# A nanobody against an unannotated freshwater metagenome protein

The nanobody covers a surface made of helices, a neighbouring strand and the C-terminal tail of its target, an unannotated protein from a freshwater metagenome. All structures and binding effects here are computed predictions, so experiments might show something different.

Target sequence: MATVRLRRGAQEDVAKADGSQLSAIANGLKKLQVSPDLRGEALGDNLAGYRKLVLGCRKLRIVYKYDPLEDLVIVIAIGRRRDEEVYKLALSRISDDSADSLGDI

Starting nanobody: EVQLQESGGGLVQAGGSLRLSCAASGRTSSILVMGWFRQAPGKEREFVAEINLRIGLTYYADSVKGRFTISRDNAKNTVYLQMNSLKPEDTAVYYCAAVLISDLSLSYWGQGTQVTVSS

Co-folded model of the target and the binder:
Amino acid sequence: MATVRLRRGAQEDVAKADGSQLSAIANGLKKLQVSPDLRGEALGDNLAGYRKLVLGCRKLRIVYKYDPLEDLVIVIAIGRRRDEEVYKLALSRISDDSADSLGDI
Amino acid sequence: EVQLQESGGGLVQAGGSLRLSCAASGRTSSILVMGWFRQAPGKEREFVAEINLRIGLTYYADSVKGRFTISRDNAKNTVYLQMNSLKPEDTAVYYCAAVLISDLSLSYWGQGTQVTVSS
């Protein structure tokens, strides 16, 4: 099974989620442990190389990338599709890639 | 405010097992992530394992994958580190740490518990 890691921004998204959203998020993250390159849909344009997973509530998305060499899923944003919110969050975070270190908690 | 208390450290022979506990008290509902770090004499403190208390997601340092398991007991506000197949290089002071929901840059630390693995 693939390792799933939340970047700091995605950790903040989880911290802000309400109880109904947490169940959907947890289930989505569990799904990404299995065949993450076959789940969700590839994103294009400024988010090329990333994928999105639509959660069971259909209002939430997980934006992630998969490194097959490390069998690692890196989640950069969790949020609503409304007004492109989650994609705007993801875009603002890809320039800070070096700011989050694994294990920095 | 949050206080963390580690327990379960001690002396164990190589190949043995040990279980560390970290009990959280105070404003425990404010904790997002709990985890373990360790520091051997003369070395930098290093990450060992973490668990997100809201979603149950775990993460491990490469050096401990497959040997150590982090888990939680929500009713007791406690996280555990089950350490199996211990090696002399696992000898260190183990620190529990917690990160708050309100500000991920703020962390709380326990006093540490000594783990010594003899050959």

Numbering is sequential along each chain and follows no antibody scheme. Every mutation is in the binder and is compared with the working design, the best one so far.

## The helical face and the tail

Round 1 makes p.Leu104Phe in CDR3, where leucine rests against target Arg8, Gln11 and Glu12 and forms a backbone hydrogen bond to Arg8. The change seems to hurt predicted binding, so leucine stays. The variant cannot be placed reliably; a rigid ring may fit this spot poorly.

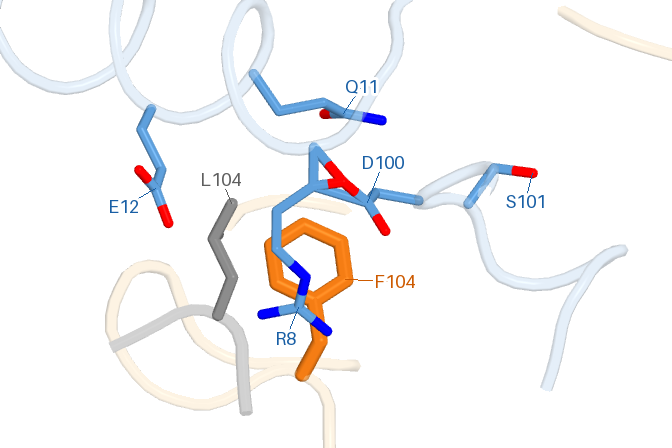
The p.Leu104Phe site, with the old side chain gray, the new one orange, and target Arg8, Gln11 and Glu12 blue. Dashes in these pictures mark polar contacts in a single prediction; some don't hold up in repeat predictions, and the text doesn't count them.

Round 2 makes p.Asn52Ile in CDR2, where asparagine hydrogen-bonds to target Gln11. Following this mutation, the target is predicted to be bound better, and Ile52 is kept. Isoleucine only grazes target Leu6, Gln11 and Val14, but may suit these partly hydrophobic surroundings better than an amide.

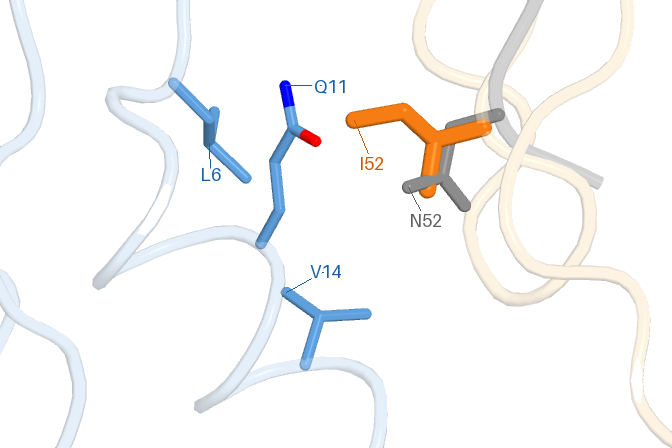
The p.Asn52Ile site with target Leu6, Gln11 and Val14.

Round 3 makes p.Ala97Leu in CDR3, where alanine sits against target Ile105. The computed outcome for target engagement is a loss, and alanine stays. No dependable pose emerges, though space beside the tail may be too tight for leucine.

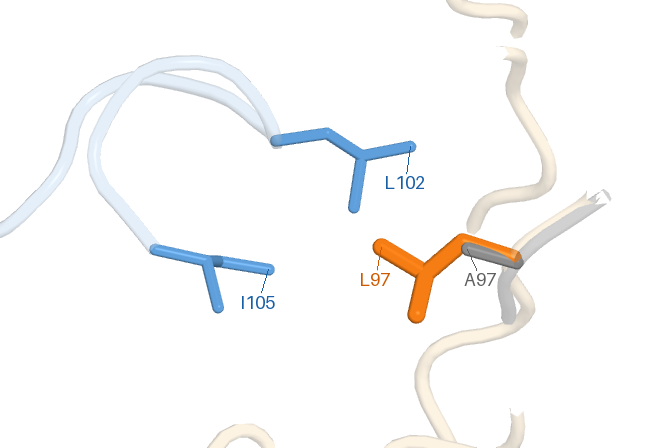
The p.Ala97Leu site with target Leu102 and Ile105.

Round 4 makes p.Leu32Phe in CDR1, where leucine contacts target Gln11 and Ala15. The change seems to help modelled binding and is carried forward. Phenylalanine keeps both partners and adds target Val14, probably covering the helix more fully. Meanwhile, binder Leu104 gains contact with target Gln11, and binder Ile101 loses target Ala15.

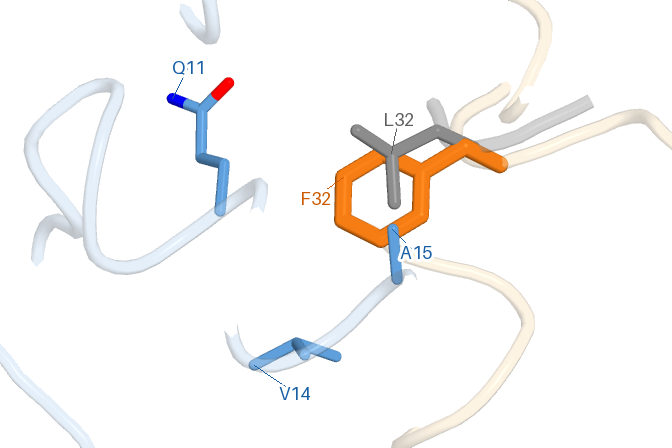
The p.Leu32Phe site with target Gln11, Val14 and Ala15.

Round 5 makes p.Val33Lys in CDR1, where valine has no consistent partner in the working design. With this mutation, binding is expected to improve, and Lys33 is kept. Lysine hydrogen-bonds to target Gln11 and lies against target Ile105, suggesting that its length and polar tip let it engage both helix and tail.

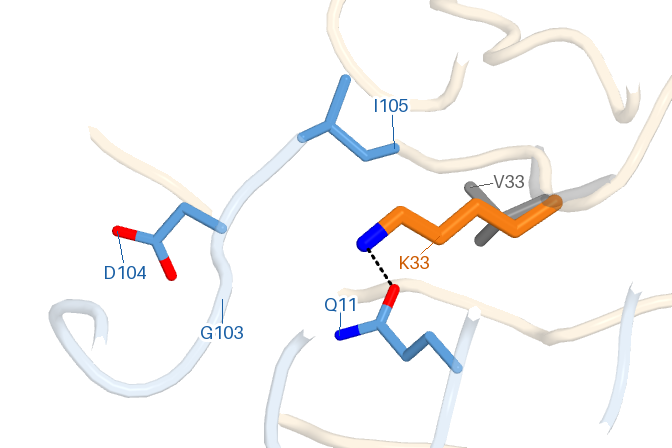
The p.Val33Lys site with target Gln11, Asp104 and Ile105.

## CDR2 across strand, helices and tail

Round 6 makes p.Tyr59Trp, where tyrosine lies on target strand residues Thr3 and Arg5. The predicted result is weaker engagement, so tyrosine stays. Tryptophan touches the same pair, while binder Arg54 loses its packing against target Ala15. These small differences do not clearly explain the loss.

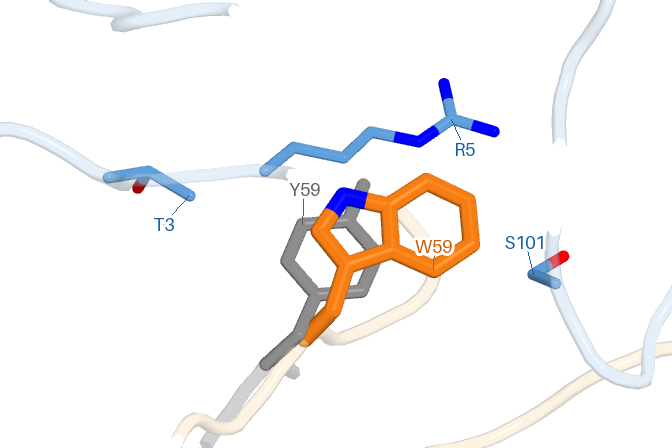
The p.Tyr59Trp site with target Thr3, Arg5 and Ser101.

Round 7 makes p.Tyr59Glu, replacing the same ring over target Thr3 and Arg5. The change seems to do little to predicted binding and is not kept. Glutamate gives up Thr3 but forms a salt bridge with Arg5, perhaps an even trade. Binder Arg54 again loses its packing against target Ala15.

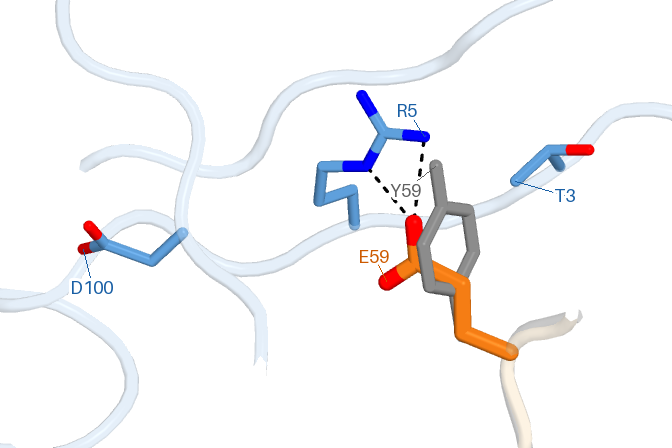
The p.Tyr59Glu site with target Thr3, Arg5 and Asp100.

Round 8 combines p.Arg54Phe, p.Ile55Pro and p.Leu104Tyr. Arg54 hydrogen-bonds to the target backbone at Val14, Ala15 and Ala17 and leans on Ala15 and Leu22. Ile55 contacts target Val14 and Ala26, and Leu104 contacts target Arg8, Gln11 and Glu12. Following these mutations, the target is predicted to be bound far worse, and none is kept. There is no reliable pose. Lost hydrogen bonds or a proline-distorted loop could contribute, but the effects cannot be separated.

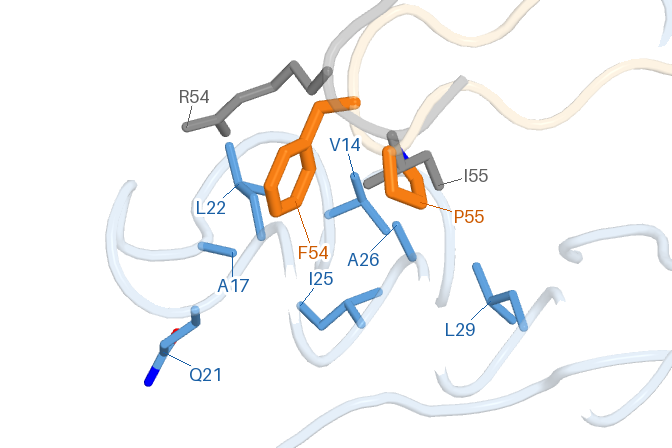
The p.Arg54Phe and p.Ile55Pro sites, overlaid on the earlier design's pose, with target Val14, Ala17, Leu22 and Ala26.

Round 9 makes p.Glu50Val, where glutamate only brushes target Arg5, Gly103, Asp104 and Ile105. The computed outcome is a loss of engagement, so glutamate stays. Valine settles against Ile105 and binder Ser107 hydrogen-bonds to that residue's backbone, but binder Leu57 leaves target Leu6. The added tail contacts may not repay a looser hold on the strand.

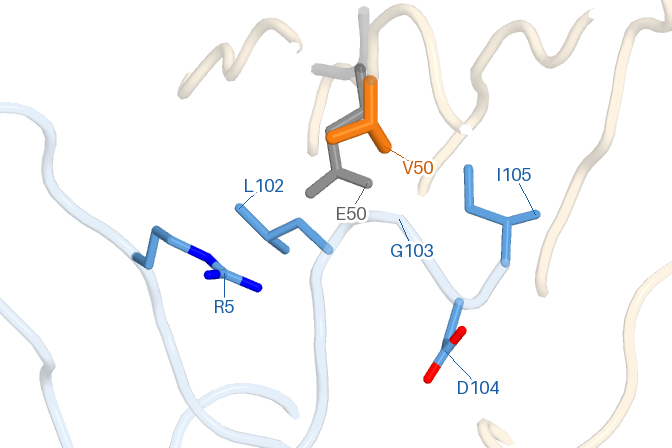
The p.Glu50Val site with target Arg5, Gly103, Asp104 and Ile105.

## Around target Gln11

Round 10 makes p.Phe32Glu, where the ring covers target Gln11, Val14 and Ala15. The change seems to hurt predicted binding badly and is dropped. Glutamate merely skims Val14 and Ala15, a nonpolar patch that probably offers little compensation for stripping water from a charge.

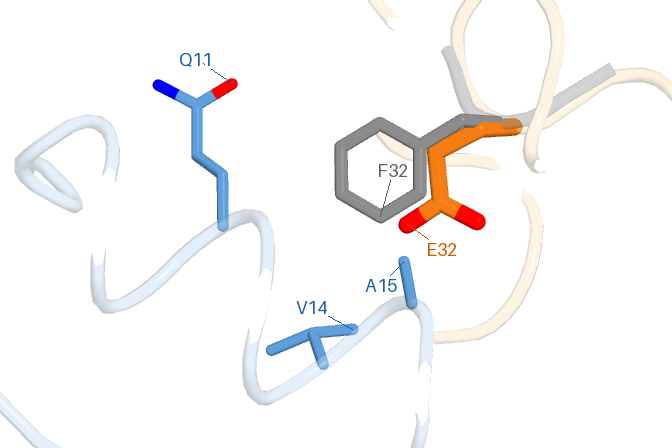
The p.Phe32Glu site with target Gln11, Val14 and Ala15.

Round 11 makes p.Leu104Tyr alone, where leucine meets target Arg8, Gln11 and Glu12. After this mutation, weaker binding is expected, and leucine stays. Tyrosine keeps Arg8, hydrogen-bonds to Gln11 and reaches target Asp100 and Ser101, while binder Ile101 regains target Ala15. Packing against Gln11 and Glu12 is lost, however, suggesting that leucine fits this helix better than either ring tried.

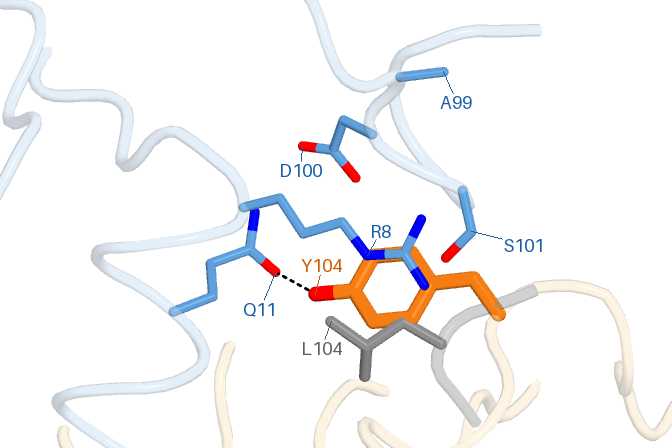
The p.Leu104Tyr site, with the old binder overlaid on the new pose, beside target Arg8, Gln11, Asp100 and Ser101.

Round 12 makes p.Phe32Leu, returning the starting residue to the position over target Gln11, Val14 and Ala15. The modelled effect on engagement is a loss, so phenylalanine stays. Leucine holds only Ala15, which binder Ile101 also touches again. As in round 4, broad coverage of the helix appears to matter.

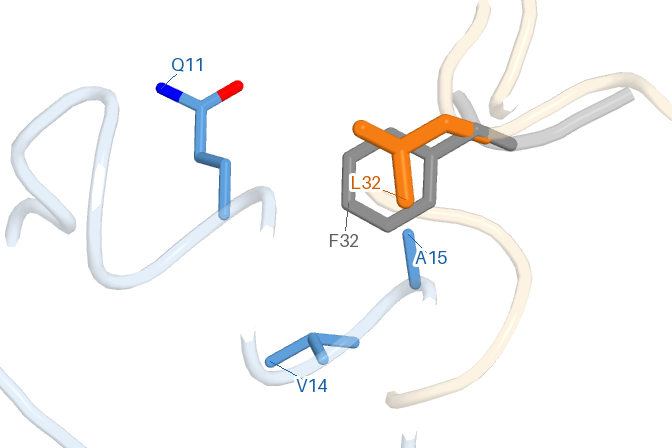
The p.Phe32Leu site with target Gln11, Val14 and Ala15.

Round 13 combines p.Lys33Arg, p.Ile52Asn and p.Ser107Ala. Lys33 hydrogen-bonds to target Gln11 and touches Ile105, Ile52 now rests on target Leu6, and Ser107 has no stable partner. Together the changes seem to hurt predicted binding severely and are discarded. No trustworthy pose is available. Undoing round 2 plausibly contributes, though no mutation is isolated here.

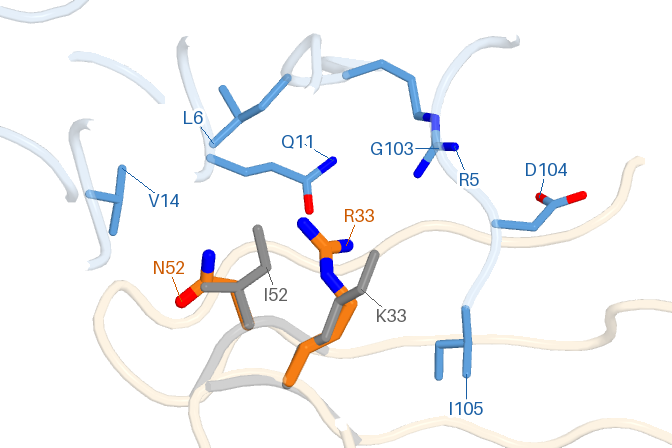
The p.Lys33Arg and p.Ile52Asn sites, overlaid on the earlier design's pose, with target Leu6, Gln11, Val14 and Ile105.

## The strand patch and surrounding contacts

Round 14 combines p.Arg54Ala, p.Tyr59Trp and p.Leu106Ile. Arg54 bonds to the target backbone at Val14, Ala15 and Ala17 and contacts Ala15 and Leu22. Tyr59 covers target Thr3 and Arg5, while Leu106 has no lasting contact. Following these mutations, the target is predicted to be bound better, and all three are kept.

Ala54 retains only target Leu22, Trp59 adds target Leu72, and Ile106 remains without a regular partner. Binder Ile101 regains target Ala15. Since tryptophan alone is unfavorable in round 6, its value seems to depend on the accompanying mutations, which may let the binder settle differently.

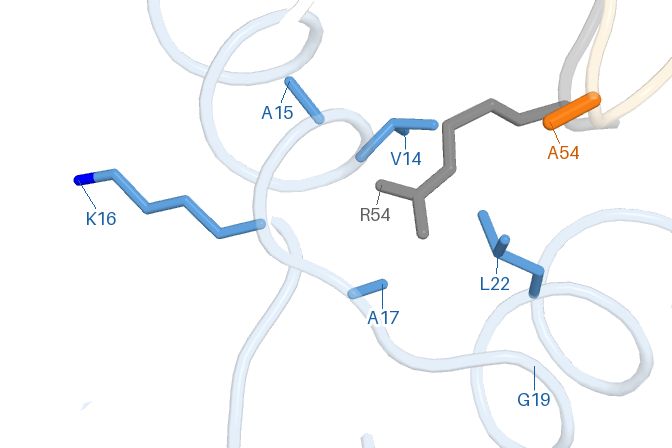
The p.Arg54Ala site with target Val14, Ala15, Ala17 and Leu22.

Round 15 combines p.Phe32Arg, p.Trp59Asp and p.Ile101Tyr. Phe32 covers target Gln11, Val14 and Ala15, Trp59 covers target Thr3, Arg5 and Leu72, and Ile101 touches target Ala15. The computed outcome for engagement is a large loss, and the working design stands. The variant has no credible placement. Swapping two packing rings for charges is a plausible cause, but the tyrosine may also contribute.

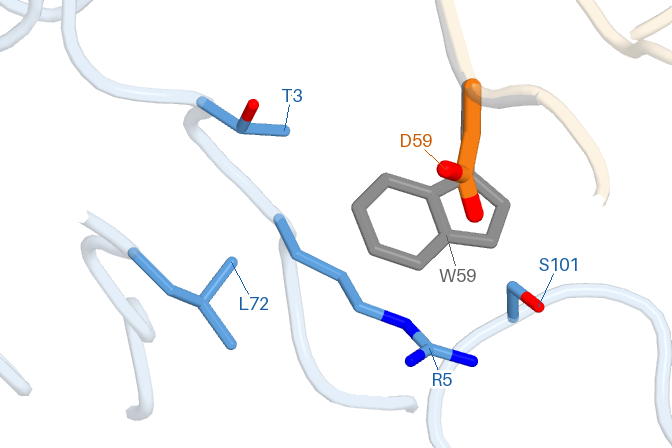
The p.Trp59Asp site, overlaid on the earlier design's pose, with target Thr3, Arg5 and Leu72.

Round 16 combines p.Lys33Val, p.Trp59Tyr and p.Ser107Ala. Lys33 hydrogen-bonds to target Gln11, Trp59 lies on target Thr3, Arg5 and Leu72, and Ser107 grazes target Ile105. The changes seem to weaken modelled binding greatly and are not kept.

Tyr59 hydrogen-bonds to target Arg5 but misses Leu72, and Ala107 rests on target Ile105. Binder Val33 and Val99 contact target Leu102, with Val99 leaving Ile105, and binder Glu50 bonds to the Leu102 backbone. Losing the bond to Gln11 may matter, consistent with round 5, although the three effects are entangled.

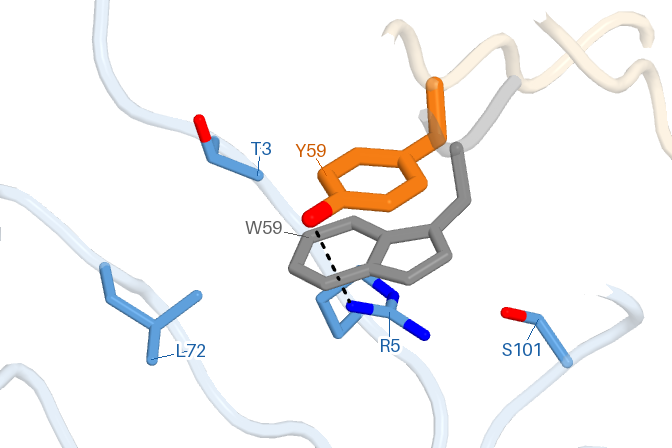
The p.Trp59Tyr site with target Thr3, Arg5 and Leu72.

## The whole interface

The best design comes from round 14 and is predicted to bind far better than the start. It carries p.Leu32Phe, p.Val33Lys, p.Asn52Ile, p.Arg54Ala, p.Tyr59Trp and p.Leu106Ile.

Final nanobody: EVQLQESGGGLVQAGGSLRLSCAASGRTSSIFKMGWFRQAPGKEREFVAEIILAIGLTWYADSVKGRFTISRDNAKNTVYLQMNSLKPEDTAVYYCAAVLISDLSISYWGQGTQVTVSS

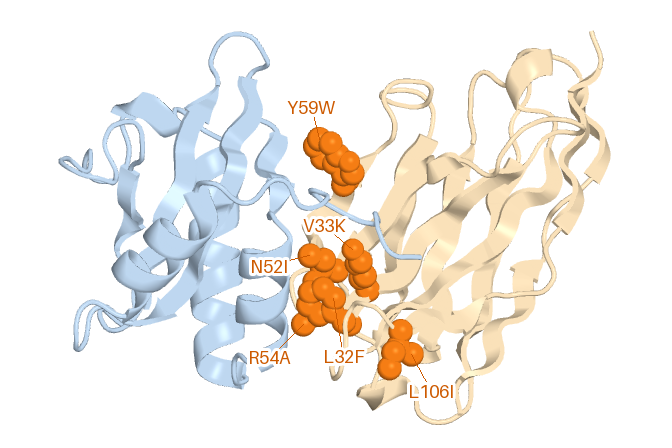
The final complex, with the target pale blue, the binder pale orange and side chains that differ from the start as orange spheres.

On the target helix spanning Arg8 to Ala15, the predictions favor a broad nonpolar ring at binder position 32, a lysine at 33 that can hydrogen-bond to target Gln11, and leucine at 104. Nearby, they prefer hydrophobic isoleucine to asparagine at binder position 52. Binder Ile55 and Leu57 extend the nonpolar contact across helices and strand. Tryptophan at binder position 59 is favored only in company with Ala54 and Ile106.

At the tail, binder Phe37, Ala97, Val99 and Trp109 surround target Ile105, while binder Phe47 meets target Leu102. Here the predictions favor keeping binder position 97 small and retaining glutamate at 50. Across the binder, they argue against glutamate or a smaller hydrophobic side chain at 32, against leucine's bulk at 97, and against phenylalanine or tyrosine at 104.